Student: What surface does this 90-residue minibinder cover on the bacterial cobalamin biosynthesis protein CbiX?

The target is: MQAFLLIDHGSRRKEANALLNDVVSQVKARIGEGAIVEPAHMEIAEPTIAQGFARCVEQGASIIVAHPFMLAPGRHVREDLPRLVAEAAESHQGVRFVLAGPLGTHHGVIDAVVERCGSALAAAQD

The starting binder is: MKEKEINVKIFIFVEPEDDDSEDWAFVYLKNKFTKEEIREIISKKTVEEMLEYLEKNMPYFYYQAENEKLYEKAFKKFKKKLKKVLKKNE

The two are predicted to dock like this:
Amino acid sequence: MQAFLLIDHGSRRKEANALLNDVVSQVKARIGEGAIVEPAHMEIAEPTIAQGFARCVEQGASIIVAHPFMLAPGRHVREDLPRLVAEAAESHQGVRFVLAGPLGTHHGVIDAVVERCGSALAAAQD
Amino acid sequence: MKEKEINVKIFIFVEPEDDDSEDWAFVYLKNKFTKEEIREIISKKTVEEMLEYLEKNMPYFYYQAENEKLYEKAFKKFKKKLKKVLKKNE
Repeated sequence: MQAFLLIDHGSRRKEANALLNDVVSQVKARIGEGAIVEPAHMEIAEPTIAQGFARCVEQGASIIVAHPFMLAPGRHVREDLPRLVAEAAESHQGVRFVLAGPLGTHHGVIDAVVERCGSALAAAQD
Repeated sequence: MKEKEINVKIFIFVEPEDDDSEDWAFVYLKNKFTKEEIREIISKKTVEEMLEYLEKNMPYFYYQAENEKLYEKAFKKFKKKLKKVLKKNE
């Protein structure tokens, strides 16, 4: 059983943290019934990476894909993520994990940019 | 006669020196070892042999590498750190 752990920086702004929950909900809906998808924040907000990892395991995950929900994480984030996820895994013997890449210039991101800009342009010309 | 166990925590993170690549690798190990167990790990001639041993025997061993060059680099550093641990405890 696999799970996706979606990880952002964390924020003092509750609205920013709530956005990740919305992303998780939409990813679960896209995958379908029985999907295990959980949010986590590196800092500031709960759930932490350890808490999100544990929630995946509690739902039956034996392999967890940890994804930085970020466009282009800097070096400190790229180094900290594997360490924090490995530390979280220490409490769950037998559970494996894999780190996925960030959003970057994935074609879906580029499609969203084109759509957003096009919509704004259309509205301004109306 | 019981051998003393040594607490070992090793985290290795490597990236290419060329910033054009988003590739990386890491190795993470946390466990208690006897000196004999550390020598056993170090004795492996290839990275593949070391991985097979570690994956089979070590519950808190994690690694991931995006390419073979970084993988080899990470495990060279890992082995070097283990040798230092052994030397400090002899």

Tutor: It covers a helical face, where charged Arg75, Arg78, Glu79, Arg83, Glu87 and Glu90 accompany nonpolar Pro82, Ala86 and Ala89, along with Gln93 in a loop and a hydrophobic strand from Phe97 to Leu99. All structures and effects on binding here are computed, not measured.

Student: What comes of changing the binder's glutamate 15 to glutamine, tyrosine 60 to asparagine and glutamine 64 to valine?

Tutor: This is a far poorer predicted binder than the start. Originally, loop residue Glu15 forms salt bridges with target Arg75 and Arg78, loop residue Tyr60 touches target Glu90, and strand residue Gln64 hydrogen-bonds to the target's Leu99 backbone. The variant has no reliable placement, and no single substitution can be blamed.

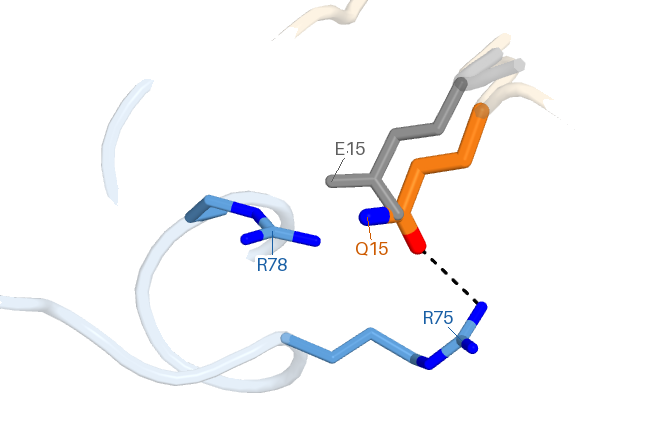
Glutamate 15 to glutamine near target Arg75 and Arg78, with the old side chain gray, the new orange and target residues blue. The close-ups each come from a single predicted structure, whose polar contacts are dashed; only those that persist from model to model count as bonds in the text.

Student: And phenylalanine 11 to glutamine, in the binder's first strand?

Tutor: The modelled interface deteriorates sharply. Phe11 rests against target Glu79, Pro82 and Arg83. The new arrangement is uncertain, but a polar amide probably cannot replace a ring covering proline and the carbon stems of charged side chains.

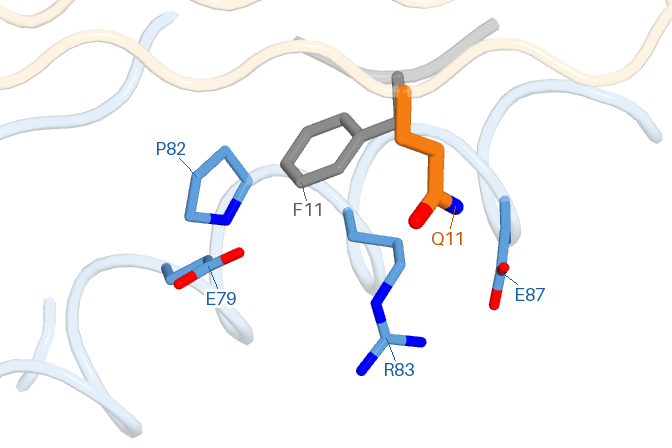
Phenylalanine 11 to glutamine, overlaid on the earlier pose, near target Glu79, Pro82 and Arg83.

Student: What about phenylalanine 13 to aspartate, along the same strand?

Tutor: By the model, it is much less likely to bind than the start. Phe13 lies against target Arg78, Glu79 and Pro82. No dependable complex emerges; presumably aspartate gives up that packing and brings negative charge toward Glu79.

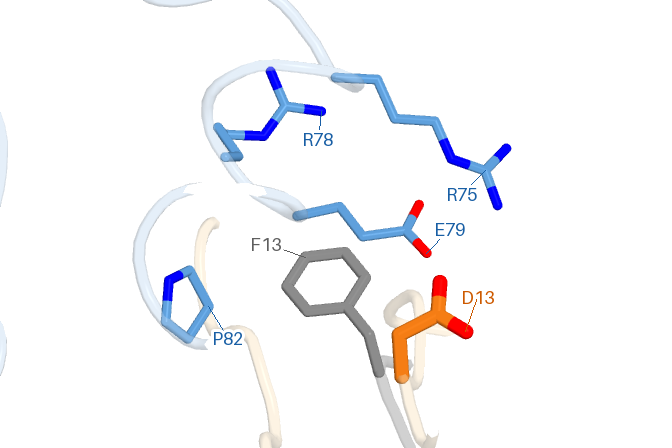
Phenylalanine 13 to aspartate, overlaid on the earlier pose, near target Arg78, Glu79 and Pro82.

Student: How about proline 59 to threonine, tyrosine 60 to glutamine and glutamine 64 to tryptophan?

Tutor: Together they make a much poorer predicted binder. In the start, Pro59 meets target Gln93, Tyr60 meets target Glu90, and Gln64 lies along target Val98 and Leu99. The new contacts are too uncertain to explain the loss.

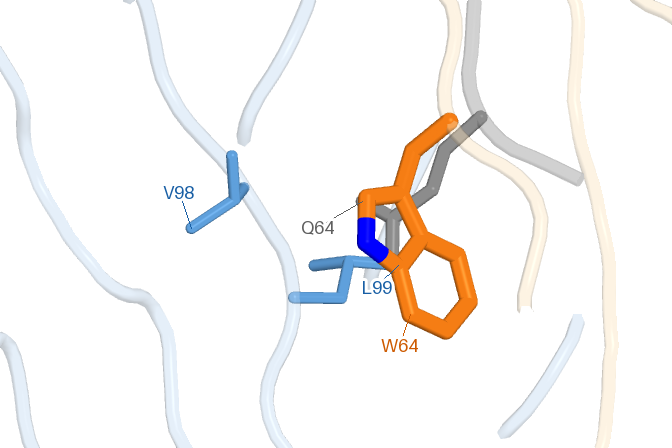
Glutamine 64 to tryptophan beside target Val98 and Leu99.

Student: What does tyrosine 28 to alanine do, in the second strand?

Tutor: The modelled interface deteriorates greatly. Tyr28 covers target Ala86, Glu87 and Glu90 and hydrogen-bonds to Glu90. The variant cannot be placed confidently, but a methyl group seems too small to do the covering and cannot make that bond.

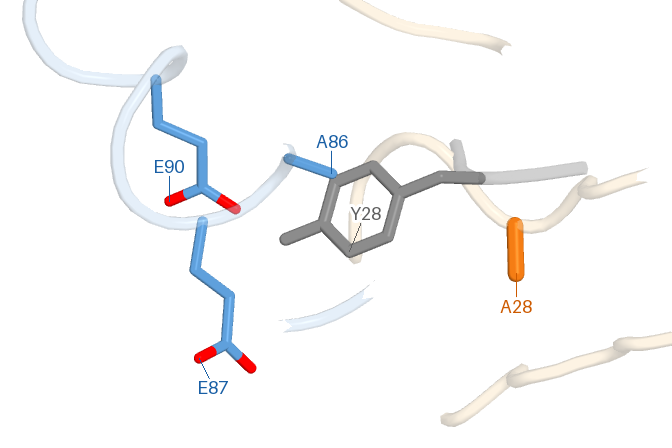
Tyrosine 28 to alanine, overlaid on the earlier pose, near target Ala86, Glu87 and Glu90.

Student: And tyrosine 28 to tryptophan?

Tutor: It is a poorer predicted binder than the start. Tryptophan touches the same three target residues, but the hydrogen bond disappears and binder Tyr62 loses contact with target Ala86. The retained packing may explain why it costs less than alanine.

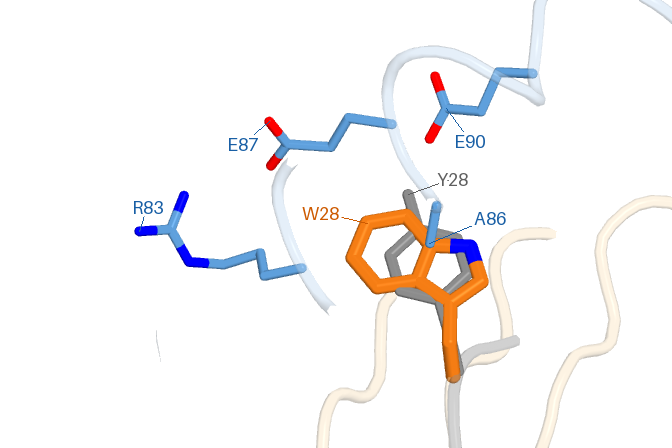
Tyrosine 28 to tryptophan beside target Ala86, Glu87 and Glu90.

Student: What happens with glutamate 15 to tryptophan?

Tutor: Binding becomes less likely, by the model. Tryptophan leans on target Arg75 and Arg78 where glutamate formed salt bridges, and binder Trp24 gains contact with Arg78. The added packing apparently does not repay the lost charge pairing.

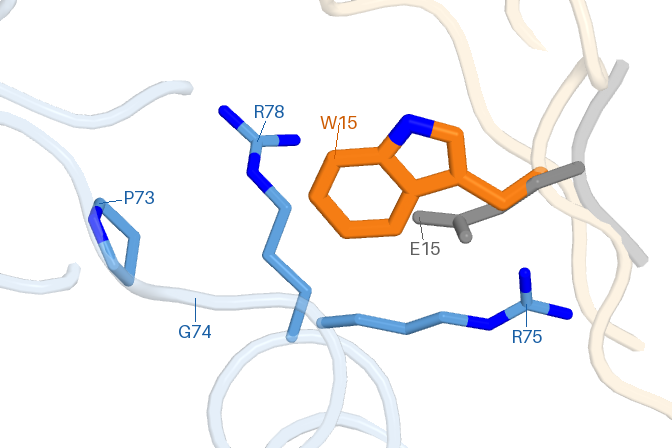
Glutamate 15 to tryptophan beside target Arg75 and Arg78.

Student: Suppose glutamate 15 to tryptophan comes with phenylalanine 26 to tyrosine and lysine 30 to tyrosine?

Tutor: Relative to the start, the modelled interface deteriorates. In the second strand, Phe26 originally sits against target Pro82, Phe97 and Leu99, and Lys30 pairs with target Glu90. Removing two salt-bridging residues and adding a hydroxyl at a nonpolar patch could each hurt, though no trustworthy pose shows how.

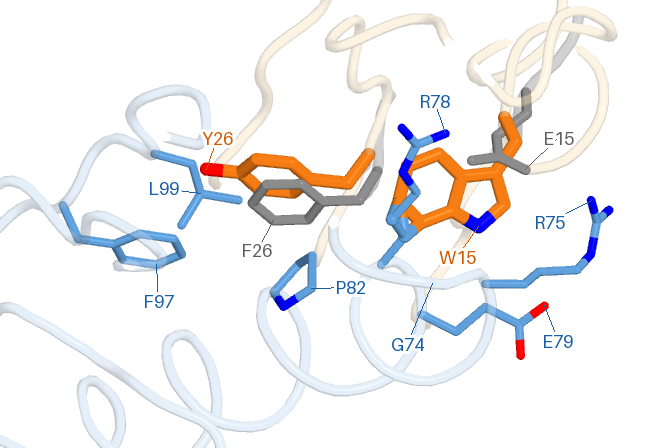
Phenylalanine 26 to tyrosine and glutamate 15 to tryptophan, with target Arg75, Arg78, Pro82, Phe97 and Leu99.

Student: And phenylalanine 26 to histidine alone?

Tutor: That gives a far poorer predicted binder. Its placement is unresolved, but the smaller, more polar ring probably suits target Pro82, Phe97 and Leu99 badly, whereas phenylalanine spans this hydrophobic patch between helix and strand.

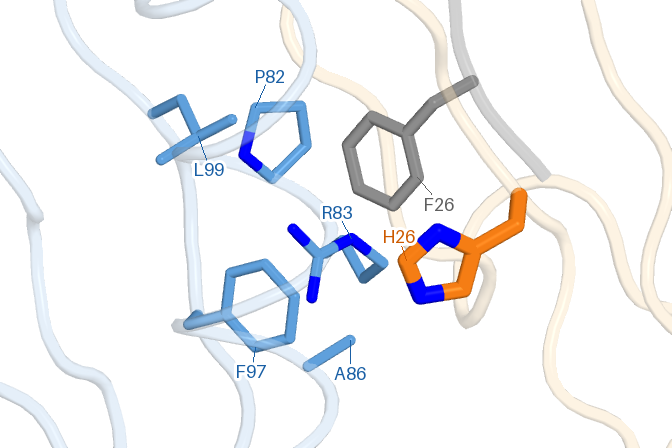
Phenylalanine 26 to histidine, overlaid on the earlier pose, near target Pro82, Phe97 and Leu99.

Student: How does tyrosine 28 to glutamine fare?

Tutor: The model makes it much less likely to bind, with no convincing pose. Glutamine could in principle hydrogen-bond to target Glu90, so the loss suggests that tyrosine's broad ring over target Ala86 and Glu87 matters too.

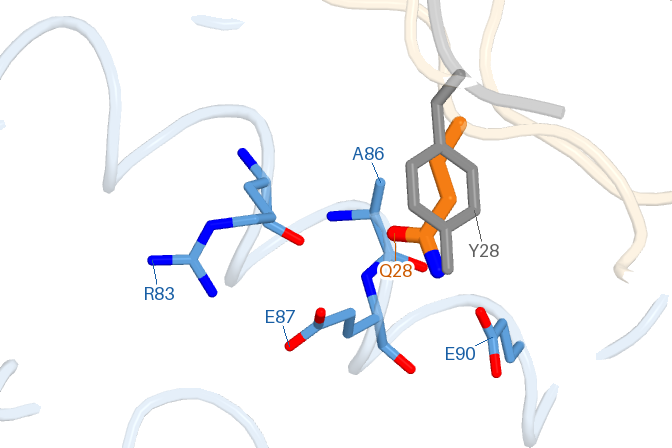
Tyrosine 28 to glutamine, overlaid on the earlier pose, near target Ala86, Glu87 and Glu90.

Student: What of glutamate 15 to leucine, phenylalanine 26 to valine and tyrosine 62 to methionine?

Tutor: The modelled interface deteriorates severely. Tyr62, in the third strand, originally covers target Ala86, Ala89 and Phe97. Two rings and a charge go at once, and without a settled structure their shares remain unclear.

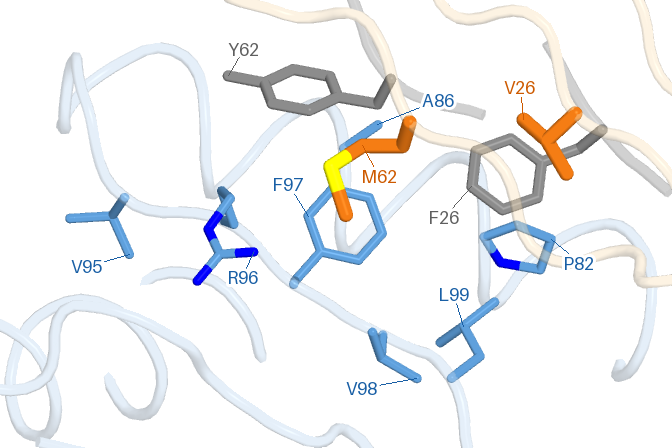
Tyrosine 62 to methionine and phenylalanine 26 to valine, overlaid on the earlier pose, near target Pro82, Ala86, Phe97 and Leu99.

Student: And phenylalanine 13 to leucine?

Tutor: It is a poorer predicted binder, so the start remains the best design so far. Leucine keeps contact with target Arg78 and Glu79 but misses Pro82. Binder Trp24 now touches Arg78, and binder Tyr60 hydrogen-bonds to target Gln93, without compensating. Leucine seems to preserve some hydrophobic cover while lacking the ring's reach.

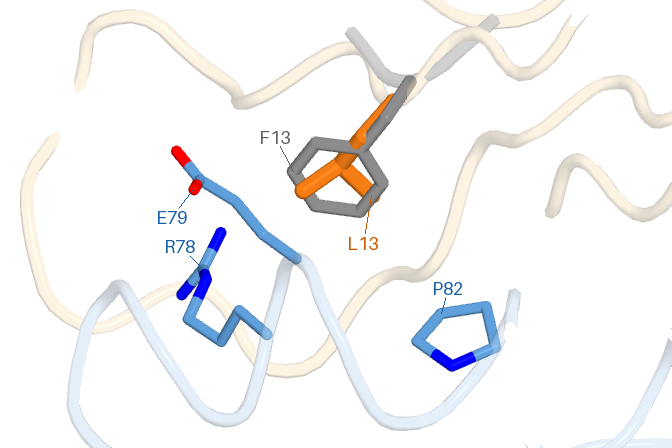
Phenylalanine 13 to leucine beside target Arg78, Glu79 and Pro82.

Student: What does tyrosine 60 to asparagine do alone?

Tutor: The modelled interface improves, making this the best design so far. Asparagine still touches target Glu90 and adds a hydrogen bond to target Gln93, so a small amide plausibly suits this polar edge. The earlier loss with this substitution therefore probably involves its companions at positions 15 and 64.

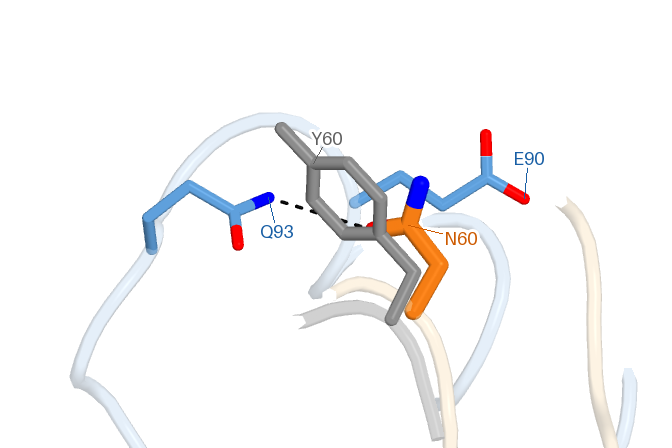
Tyrosine 60 to asparagine beside target Glu90 and Gln93.

Student: Keeping Asn60, what about phenylalanine 11 to leucine, glutamate 15 to aspartate and tyrosine 28 to phenylalanine?

Tutor: This design is far less likely to bind, by the model. Asp15 keeps both salt bridges, but Leu11 only grazes target Glu79 and Arg83 and loses Pro82. Phe28 meets target Arg83 and Ala86, with no hydroxyl for Glu90. Binder Lys30 also stops packing against Glu90, and Asn60 loses its hydrogen bond. Several conservative substitutions can apparently add up to a large loss.

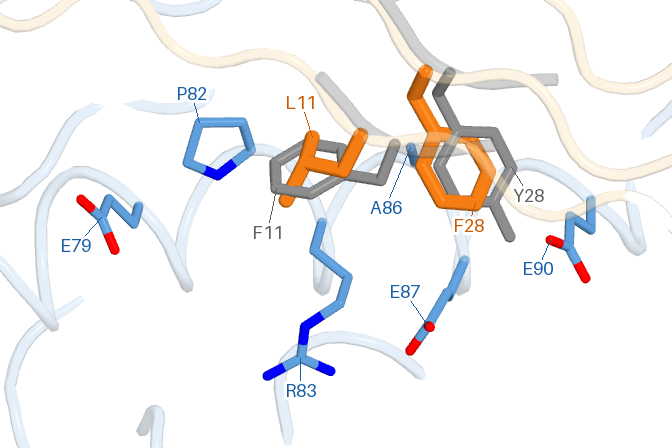
Tyrosine 28 to phenylalanine and phenylalanine 11 to leucine, with target Glu79, Pro82, Arg83, Ala86 and Glu90.

Student: And tryptophan 24 to phenylalanine, in a loop of the Asn60 design?

Tutor: It is a better predicted binder and becomes the best design so far. Both rings rest on hydrophobic target Leu99, so the contacts do not explain the gain.

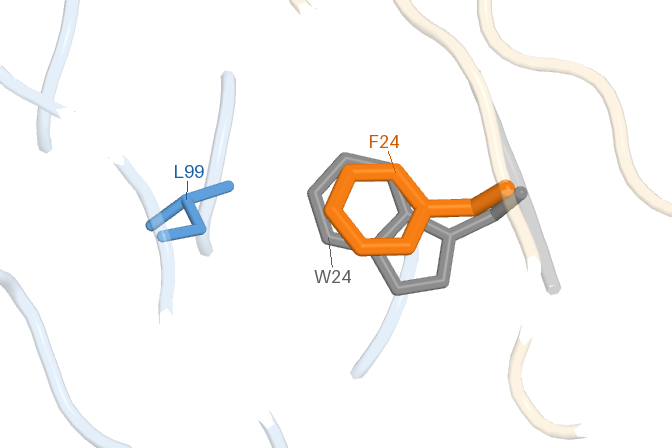
Tryptophan 24 to phenylalanine beside target Leu99.

Student: With Asn60 and Phe24 retained, what about phenylalanine 33 to methionine, tyrosine 62 to phenylalanine and tyrosine 71 to lysine?

Tutor: Binding becomes more likely, by the model, and all three carry forward. Phe62 still covers target Ala86, Ala89 and Phe97, but lacks the hydrogen bond that Tyr62 makes to the Ala89 backbone in the preceding design. Binder Pro59 gains contact with target Gln93 as Asn60 loses its bond there. Positions 33, in a strand, and 71, in a helix, make no consistent target contact before or after. Phenylalanine may suit the nonpolar patch, but the credit cannot be assigned.

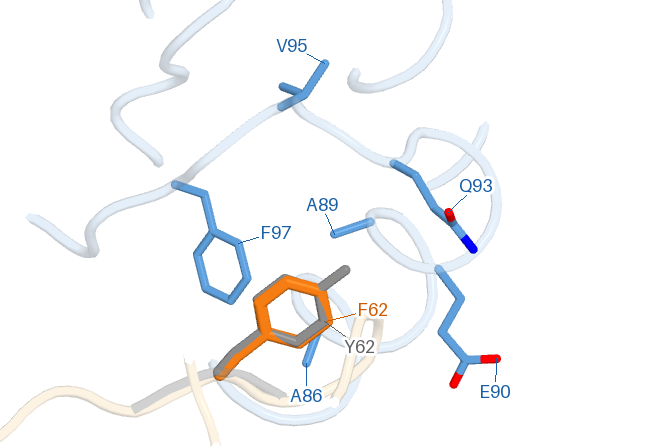
Tyrosine 62 to phenylalanine beside target Ala86, Ala89 and Phe97.

Student: What does phenylalanine 13 to glutamate do to that design?

Tutor: The modelled interface deteriorates sharply. Glutamate loses target Arg78 and Pro82 and sits against the like-charged Glu79, while binder Pro59 parts from target Gln93. Repulsion plus lost packing is the likely cause, as with aspartate.

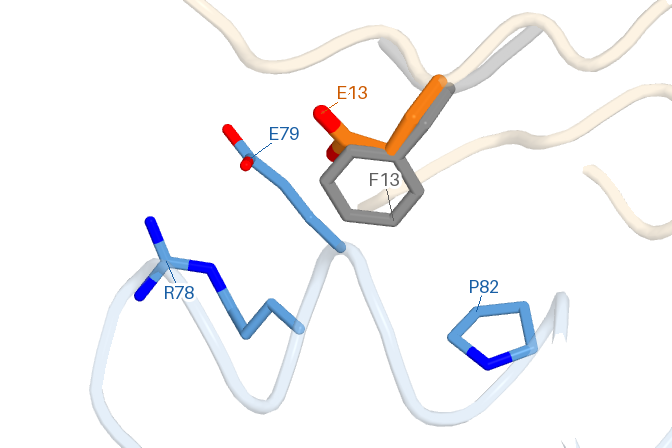
Phenylalanine 13 to glutamate beside target Arg78, Glu79 and Pro82.

Student: Which design ranks highest overall?

Tutor: The one carrying Phe24, Met33, Asn60, Phe62 and Lys71. It is a far better predicted binder than the start, with a confidently modelled interface.

Its sequence is: MKEKEINVKIFIFVEPEDDDSEDFAFVYLKNKMTKEEIREIISKKTVEEMLEYLEKNMPNFFYQAENEKLKEKAFKKFKKKLKKVLKKNE

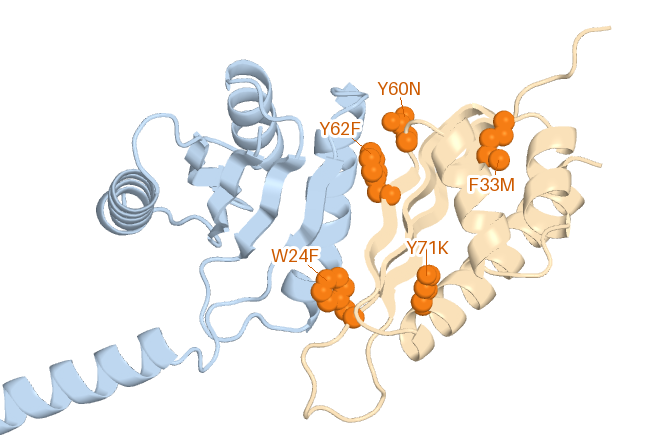
The whole final complex, with the target pale blue, the binder pale orange and side chains differing from the start as orange spheres.

Student: So what does this target want from a binder?

Tutor: The predictions favor a sheet of aromatic side chains: Phe11, Phe13 and Phe26 around target Pro82, Tyr28 offering both a ring and a hydroxyl toward target Glu90, and a ring at 62 over target Ala86, Ala89 and Phe97. At the edges, they favor Glu15 facing target Arg78, Phe24 on target Leu99 and Asn60 beside Glu90. Binder Lys30 and Gln64 keep their bonds to Glu90 and the Leu99 backbone, though neither is varied alone. The predictions argue against shrinking the central rings or replacing them with polar side chains, against trading Glu15's charge for bulk, and strongly against an acid at 13, next to target Glu79.